Biochemist: The target ends in a leucine, a greasy side chain at the very tip of the chain. What protein is this, and what faces it?

Structural biologist: It is a bacterial GIY-YIG domain-containing protein, and the binder is an antibody Fv. All the structures and outcomes we discuss come from computation and have not been checked by experiment.

Biochemist: The target sequence is: MKKFYFYILRCKDSTLYCGSTNNTKNRIKRHNAGHGSIYVRAHGGGEMVYFESYPTLAEAMRREVEVKKWTRQKKENLIKAFKL

The starting Fv is: VH: DVQLQESGPSLVKPSQTLSLTCSVTGDSVSRGFWSWIRKFPGNRLEYMGYVLFDGRTYYNPSLKSRISITRDTSKNQYYLDLNSVTTEDTATYYCANFQGVYWGQGTLVTVSA VL: DIVLTQSPATLSVTPGNSVSLSCRASQSVDNYLHWYQQKSHESPRLLIKYASTLLSGIPSRFRGRGRGTRFRLSINSVETEDFGMYFCQQVLDRPRTFGGGTKLEIK

The two are predicted to dock like this:
Amino acid sequence: MKKFYFYILRCKDSTLYCGSTNNTKNRIKRHNAGHGSIYVRAHGGGEMVYFESYPTLAEAMRREVEVKKWTRQKKENLIKAFKL
Amino acid sequence: DVQLQESGPSLVKPSQTLSLTCSVTGDSVSRGFWSWIRKFPGNRLEYMGYVLFDGRTYYNPSLKSRISITRDTSKNQYYLDLNSVTTEDTATYYCANFQGVYWGQGTLVTVSA
Amino acid sequence: DIVLTQSPATLSVTPGNSVSLSCRASQSVDNYLHWYQQKSHESPRLLIKYASTLLSGIPSRFRGRGRGTRFRLSINSVETEDFGMYFCQQVLDRPRTFGGGTKLEIK
């Protein structure tokens, strides 16, 4: 069964980008090759620092919309809690 | 230094609610993700769910609506409530941080008539 | 749910020899796989994160490798304190799932 992901990238200039995808590895590859978001390309590509899986793309996108509204500090708290 | 410790009853009757407490020292339950995991007889581990710093929860679908994970930031504790238990819920219950670095010592809960 | 199958179920070894434990995922988990050790009457202890990275304080005789669906935990020159249960865990998809474990015991 396919899974969908909400994710956060940390770009090379330290800005954070939120997105949704069905394939985190391919999406990172596309961003870093300049085929993804104009935002990520303008900020030098990125590293995935957070993700959540969902059964549907719609659920992942709803989470993306929610988290995009968060303060930088709240996003950083989420990332810190996630990473090992 | 982060420490977690489970507490609660060791014996619960079928159809009752299993309620456990995890006391956290050395870190705050108002930050991060805090998990419950159980180990059945026969060494099968099951990830039950977690509560996030903002109160959002995730529950394993296998537990459906029987599970509730809550927290009390003033006591620096978080809780497991598992409703309508059966003998199949007999297990050792662990609290752990999300990353799996810090675990409580575990508490055996037996569900028996 | 992603099913993790560990083999063998039991592995008997004389201290000083080396072993390799297998974990197979029902679908790709990339490198989002952890390894735990659990000795009798103890809580699980995280040994290796993200397939291959040892946690601080874990002896260098432990080594993890793999990506995708096939993973291995190796213990070079097994010591007496290494006997116990070993579990793999995938952390890509929710729910997070564990393998059934491998019991490492003295031969």
């Amino acid at each position: 069964m396919k899974k969908f992901y909400f994710y956060i990238l940390r770009c090379k200039d330290s800005t954070l980008y939120c997105g949704s995808t069905n394939n985190t590895k391919n999406r990172i590859k596309r961003h870093n090759a300049g085929h993804g978001s104009i935002y990520v390309r303008a900020h030098g590509g990125g590293e995935m620092v957070y993700f959540e899986s969902y059964p549907t793309l719609a659920e992942a996108m709803r989470r993306e919309v929610e988290v995009k509204k968060w303060t930088r500090q709240k996003k950083e708290n989420l990332i810190k809690a996630f990473k090992l | 230094d982060v420490q977690l410790q489970e507490s609660g009853p060791s014996l619960v009757k079928p159809s009752q609610t299993l309620s456990l407490t995890c006391s956290v020292t050395g870190d705050s339950v108002s930050r991060g993700f805090w998990s419950w995991i159980r180990k059945f007889p026969g060494n099968r581990l099951e990830y039950m769910g977690y509560v996030l710093f903002d109160g959002r929860t995730y529950y394993n679908p296998s537990l459906k609506s029987r599970i509730s994970i809550t927290r009390d930031t003033s006591k620096n504790q978080y809780y497991l409530d598992l409703n309508s238990v059966t003998t199949e819920d007999t297990a050792t219950y662990y609290c752990a941080n999300f990353q799996g670095v810090y675990w409580g010592q575990g508490t055996l809960v037996t569900v028996s008539a | 749910d992603i099913v993790l199958t560990q083999s063998p179920a039991t592995l008997s070894v004389t201290p000083g020899n080396s072993v390799s434990l297998s974990c197979r995922a029902s679908q790709s988990v990339d490198n989002y796989l952890h390894w735990y050790q659990q000795k009798s009457h103890e809580s699980p202890r995280l040994l290796i994160k993200y397939a291959s990275t040892l946690l601080s304080g874990i002896p260098s005789r432990f080594r993890g490798r793999g990506r995708g669906t096939r993973f291995r935990l190796s213990i070079n020159s097994v010591e007496t304190e290494d006997f116990g249960m070993y579990f793999c865990q995938q952390v890509l998809d929710r729910p997070r799932t564990f393998g059934g474990g491998t019991k490492l015991e003295i031969k």

How do we refer to positions?

Structural biologist: Numbering is sequential along each chain. H: and L: mark the antibody's heavy and light chains, and unprefixed residues belong to the target. The heavy chain mainly covers a helical stretch from K74 to F82, while the light chain meets strand residues Y5, F51 and S53. Both reach the terminal L84.

Biochemist: What does L:L92H do, in CDR-L3?

Structural biologist: It is predicted to impair binding. The leucine rests against Y5 and F51, and with histidine there is no reliable pose to inspect. A polar ring probably suits that aromatic patch less well.

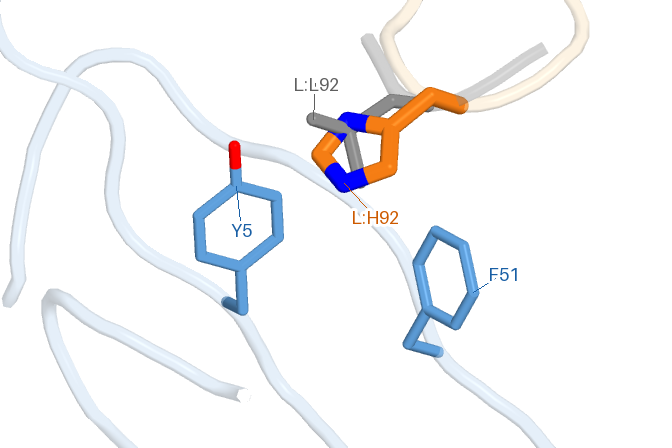
L:L92H beside Y5 and F51, with the old side chain gray, the new one orange and target residues blue. In every panel, a dashed line is a polar contact in that particular model; the description keeps to bonds found in a majority of the models.

Biochemist: And next door, L:D93W?

Structural biologist: Predicted affinity is lower. The aspartate lies against K3 and hydrogen-bonds to Y5. The variant's placement is uncertain, but tryptophan cannot accept that hydrogen bond and has no negative charge to complement the lysine.

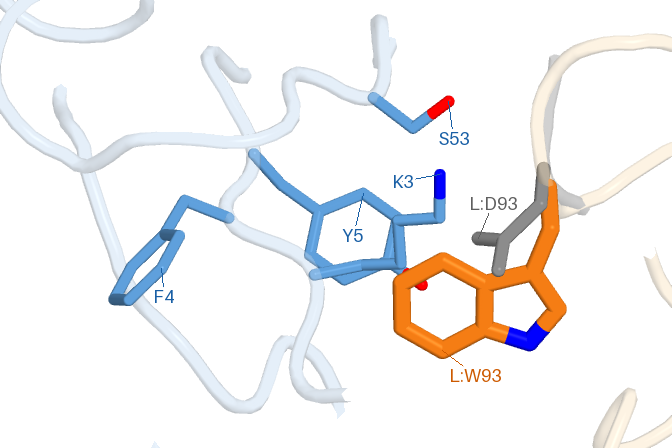
L:D93W overlaid on the earlier design's pose, with K3, F4, Y5 and S53.

Biochemist: What about removing a side chain, with L:L92G?

Structural biologist: That is predicted to be damaging, and no dependable pose emerges. Glycine has nothing to put against Y5 and F51, and it may also loosen the loop.

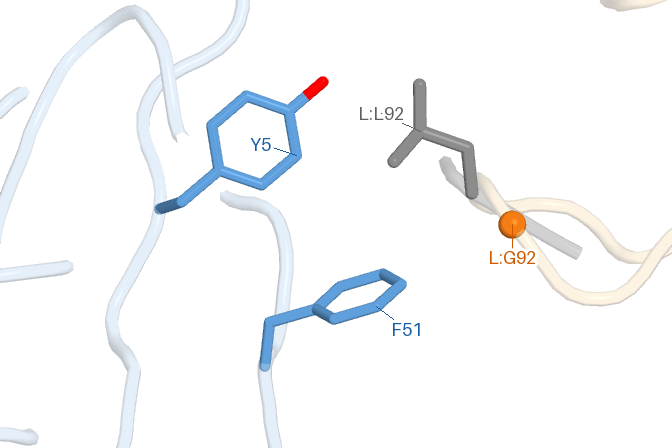
L:L92G with Y5 and F51.

Biochemist: How does H:G32V fare in CDR-H1?

Structural biologist: The mutation is predicted to impair binding. The glycine only grazes A81, and the valine variant cannot be placed with confidence. So slight a contact does not explain the loss.

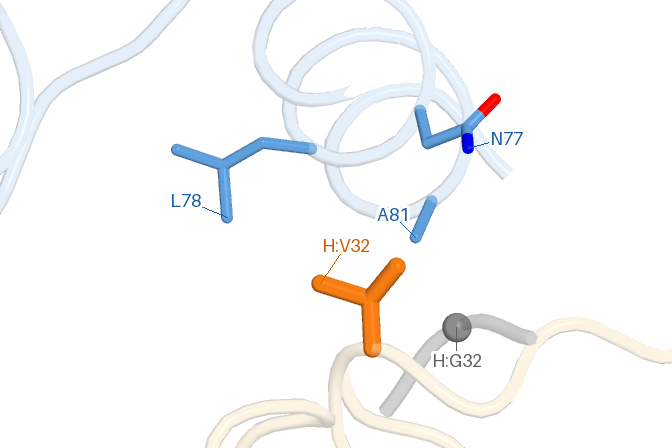
H:G32V with N77, L78 and A81.

Biochemist: What happens with L:D93G?

Structural biologist: Predicted affinity is lower here too, with an unresolved pose. Glycine gives up the side chain that meets K3 and Y5. Since both a larger and a smaller residue fall short, I suspect the carboxylate itself matters.

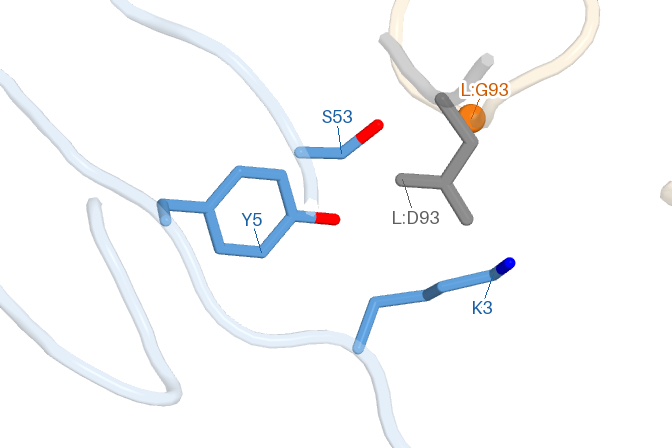
L:D93G overlaid on the earlier design's pose, with K3, Y5 and S53.

Biochemist: What about H:L52D, in CDR-H2?

Structural biologist: It is predicted to be advantageous and becomes the reference. The leucine packs against L78, whereas the aspartate just brushes R63. The neighbours change too: H:D54 gains a salt bridge with K74, and H:R56 switches its salt bridge from E66 to E52. Farther away, L:K49 loses a hydrogen bond to the L84 backbone. The benefit may come from better charge pairing across the loop, since the new aspartate makes so little contact.

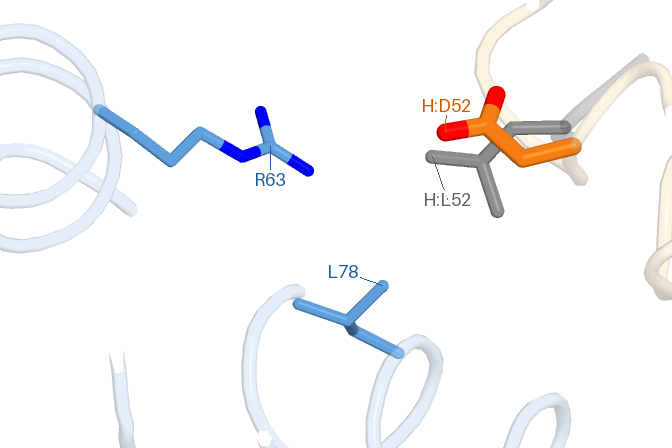
H:L52D with R63 and L78.

Biochemist: With that carried forward, what does L:R94L do in CDR-L3?

Structural biologist: Predicted affinity is far lower. In the reference, the arginine's backbone hydrogen-bonds to K3 and S53, with the S53 backbone among this residue's partners. The leucine variant has no trustworthy pose. Leucine keeps the same backbone atoms, so the arginine side chain may help hold them in position.

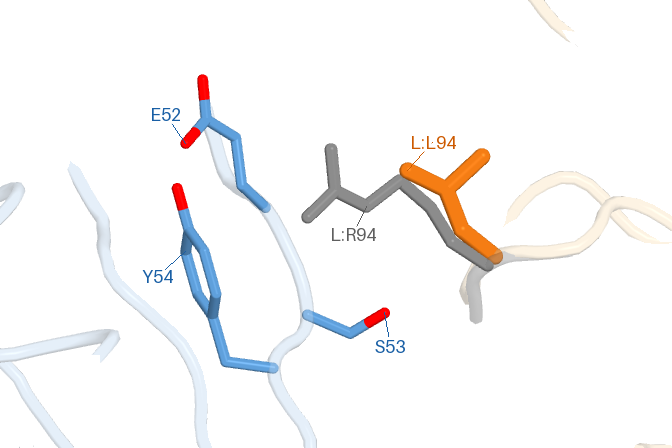
L:R94L overlaid on the earlier design's pose, with E52, S53 and Y54.

Biochemist: And reversing the charge, with L:R94E?

Structural biologist: It is predicted to be severely damaging, and again the complex is poorly defined. Glutamate might be repelled by nearby E52, but that cannot account for neutral leucine. Losing arginine's support for the bonds at S53 would fit both variants.

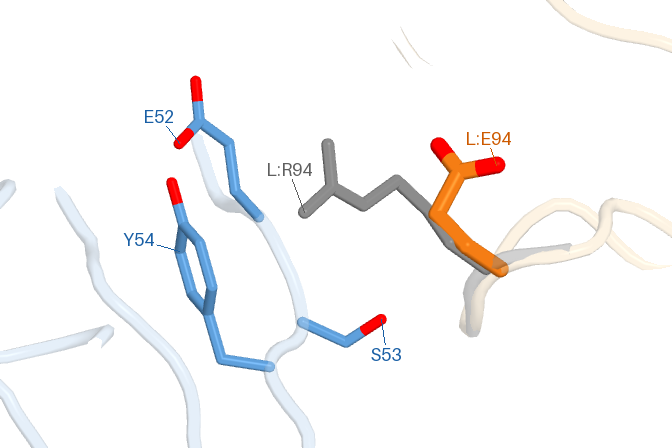
L:R94E overlaid on the earlier design's pose, with E52, S53 and Y54.

Biochemist: How about H:F98L, in CDR-H3?

Structural biologist: This is predicted to improve binding greatly, so it joins H:L52D in the reference. Leucine packs against F82 just as phenylalanine does, and now H:F33 reaches F82 as well. My reading is that the smaller side chain stays hydrophobic while leaving room for the two loops to close around the target's ring.

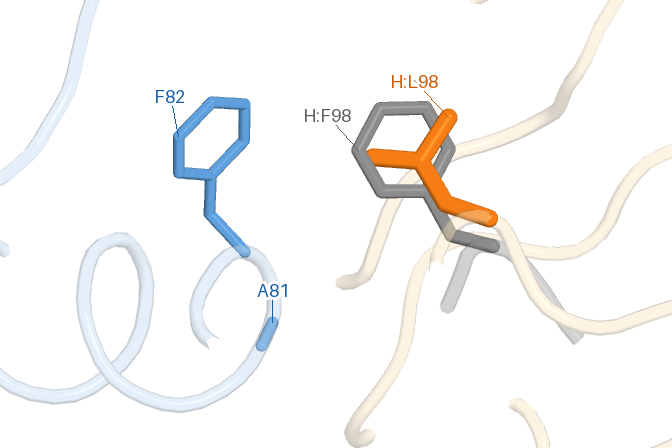
H:F98L with A81 and F82.

Biochemist: What does swapping isomers do, in L:L92I?

Structural biologist: It is predicted to impair binding severely. Where leucine packs against Y5 and F51, isoleucine only skims them and S53. The two are similarly hydrophobic, so shape probably decides this, with isoleucine branching closer to the backbone. Histidine and glycine also lack leucine's particular fit.

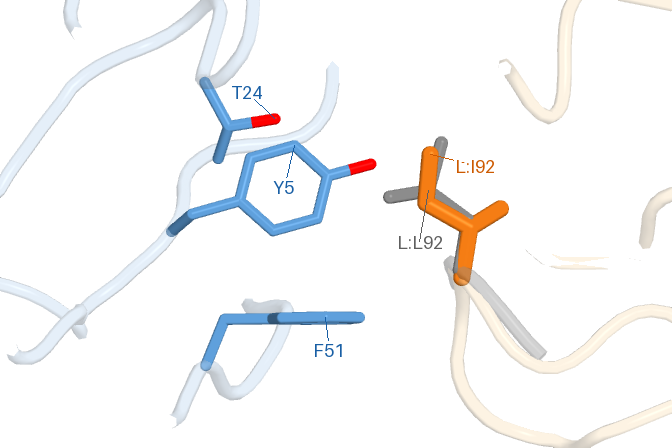
L:L92I with Y5, T24 and F51.

Biochemist: And L:Y32L, in CDR-L1?

Structural biologist: Predicted affinity drops sharply. The tyrosine lies against F51, while the leucine variant yields no convincing arrangement. That strand residue may need a broad aromatic partner, though a single substitution cannot separate the ring's role from the hydroxyl's.

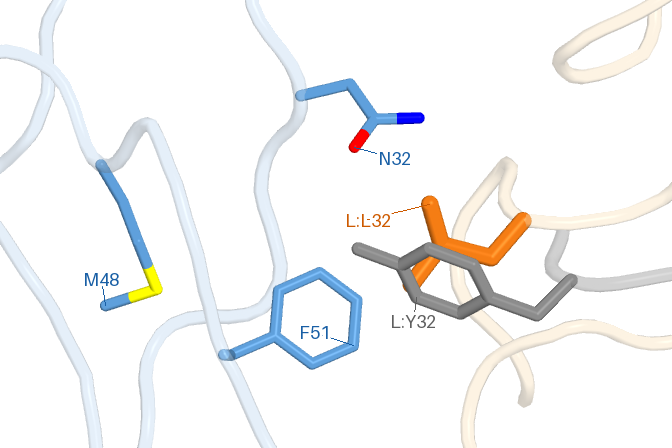
L:Y32L with the target's N32, M48 and F51.

Biochemist: What about L:Y50I, in CDR-L2?

Structural biologist: It is predicted to be tolerated, with no real gain, and the reference stands. By now the tyrosine makes only glancing contact with L84. Isoleucine packs against it, and L:Y32 does too. The extra hydrophobic contact may merely offset whatever the ring contributes.

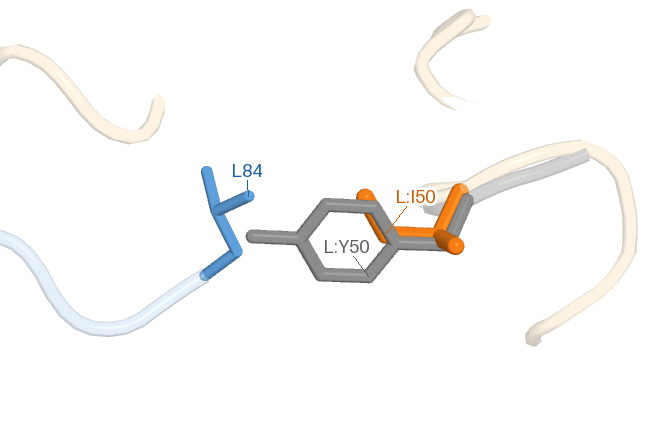
L:Y50I with L84.

Biochemist: How does H:G32I compare?

Structural biologist: Predicted affinity is essentially unchanged, so it is not kept. Glycine just reaches A81, whereas isoleucine packs against L84, and H:D54 no longer sits near the like-charged E66. There is evidently room for a branched side chain here. Valine appears in an earlier background, which may matter, but the contacts leave the difference unexplained.

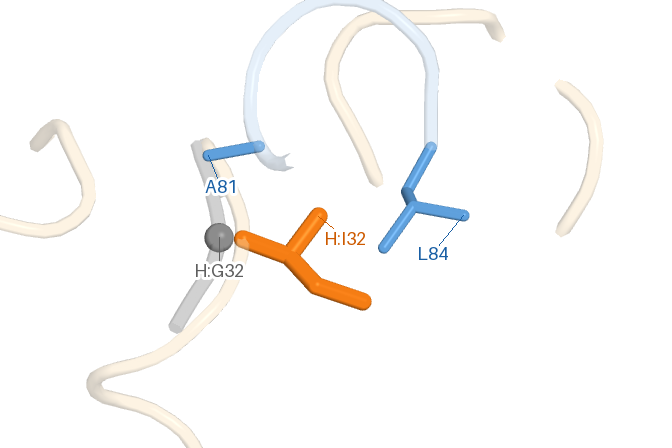
H:G32I with A81 and L84.

Biochemist: And L:Y50V?

Structural biologist: This variant is predicted to be neutral and is set aside. Like isoleucine, valine turns the tyrosine's faint touch on L84 into packing. The position seems to accept several hydrophobic shapes without favouring one.

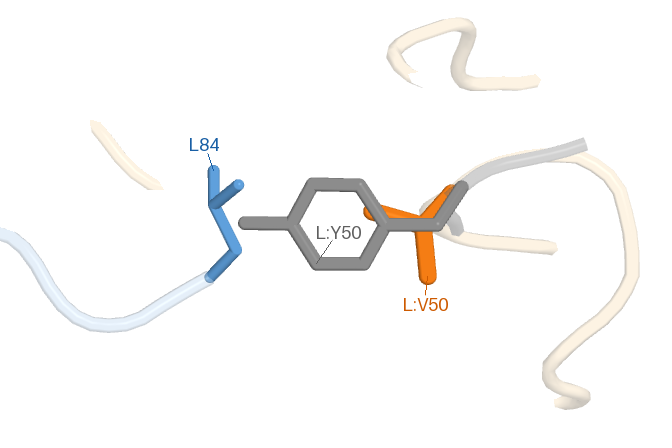
L:Y50V with L84.

Biochemist: What does H:D27M do, in CDR-H1?

Structural biologist: Predicted affinity is higher, and this becomes the reference. The aspartate has no lasting contact with the target, while methionine packs against L84. A long, flexible, nonpolar chain plausibly suits that leucine, and removing a negative charge may help near the target's terminal carboxylate. H:D54 also stops crowding E66, but that happens in H:G32I without any benefit.

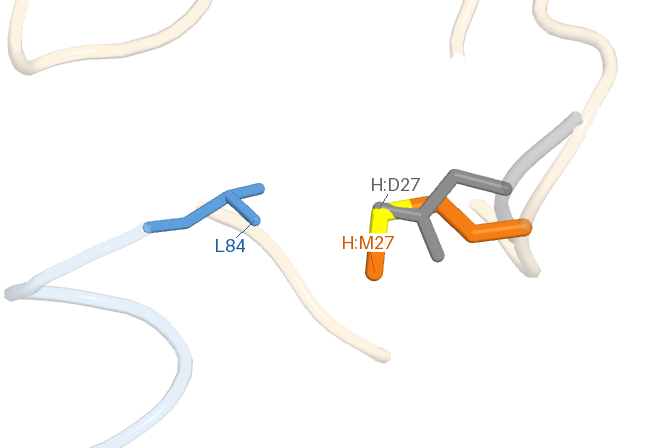
H:D27M with L84.

Biochemist: From there, what about L:D93Y?

Structural biologist: It is predicted to be damaging. Tyrosine packs against K3 and Y5, but the aspartate's hydrogen bond to Y5 is gone. Taken with tryptophan and glycine, this suggests that packing cannot replace a short, negatively charged hydrogen-bond acceptor here.

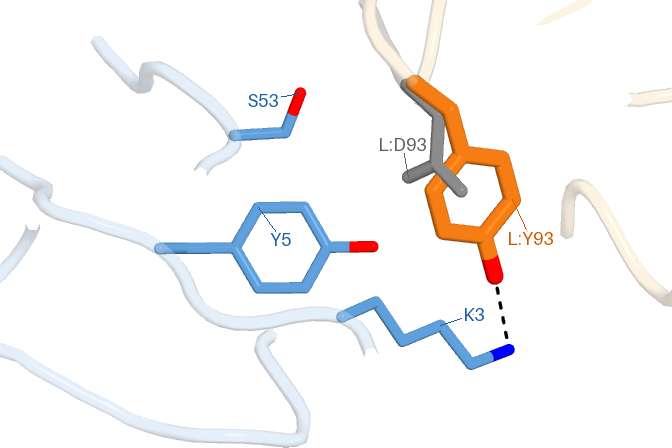
L:D93Y with K3, Y5 and S53.

Biochemist: And shortening a CDR-H3 side chain, with H:Q99N?

Structural biologist: The mutation is predicted to be tolerated, leaving the reference as it is. Glutamine hydrogen-bonds to the F82 backbone, and asparagine bonds to the backbones of both F82 and L84. Meanwhile H:W34 loses its packing against L84, so the gain and loss may cancel.

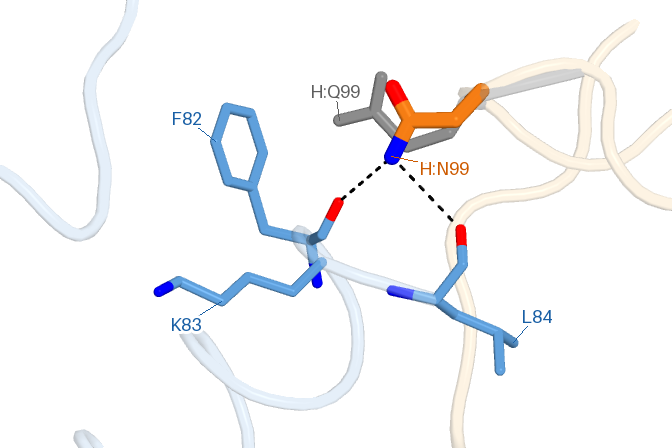
H:Q99N with F82, K83 and L84.

Biochemist: What comes of H:G32A?

Structural biologist: Predicted binding stays about level, and the glycine remains. Both residues only graze A81 and L84. H:Q99 picks up contact with K83, while H:W34 and H:Y102 lose their packing on L84. The contacts around the target's tail seem to shuffle without a net effect.

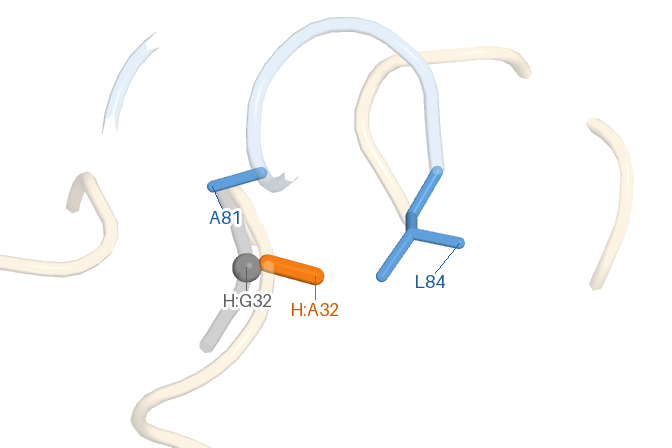
H:G32A with A81 and L84.

Biochemist: So which design is best overall?

Structural biologist: H:D27M + H:L52D + H:F98L, with the light chain unchanged. Its predicted affinity is far higher than that of the starting Fv, and its interface is modelled with confidence. The sequence is: VH: DVQLQESGPSLVKPSQTLSLTCSVTGMSVSRGFWSWIRKFPGNRLEYMGYVDFDGRTYYNPSLKSRISITRDTSKNQYYLDLNSVTTEDTATYYCANLQGVYWGQGTLVTVSA VL: DIVLTQSPATLSVTPGNSVSLSCRASQSVDNYLHWYQQKSHESPRLLIKYASTLLSGIPSRFRGRGRGTRFRLSINSVETEDFGMYFCQQVLDRPRTFGGGTKLEIK

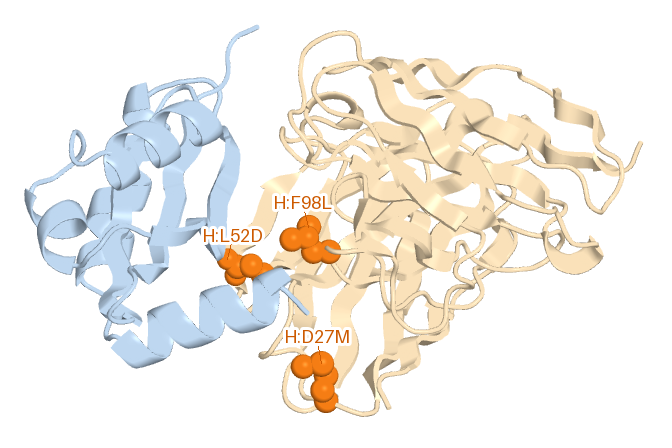
The whole final complex, with the target pale blue, the binder pale orange and the side chains that differ from the start as orange spheres.

Biochemist: What does this target want from a binder?

Structural biologist: On the helical side, the predictions favour hydrophobic cover that fits closely. H:F33 and H:F53 supply aromatic rings over L78 and A81, with H:F53 extending to W70, K74 and N77. Against F82, leucine is preferred to phenylalanine at H:98. L84 is surrounded by H:M27, H:W34 and H:Y102, while H:N97 and H:Q99 hydrogen-bond to the backbone of the target's tail. In CDR-H2, the favoured arrangement has aspartate at H:52, with H:D54 paired to K74 and H:R56 to E52.

The strand side looks less forgiving. The predictions favour keeping L:Y32 against F51, L:L92 against Y5, L:D93 beside K3 and Y5, and L:R94 at S53. They argue against removing that aromatic ring, reshaping the leucine, or replacing the aspartate or arginine with the residues seen here. Extra contact alone is not enough either: packing onto L84 from L:50 or H:32 brings no predicted gain, whereas methionine reaching it from H:27 does.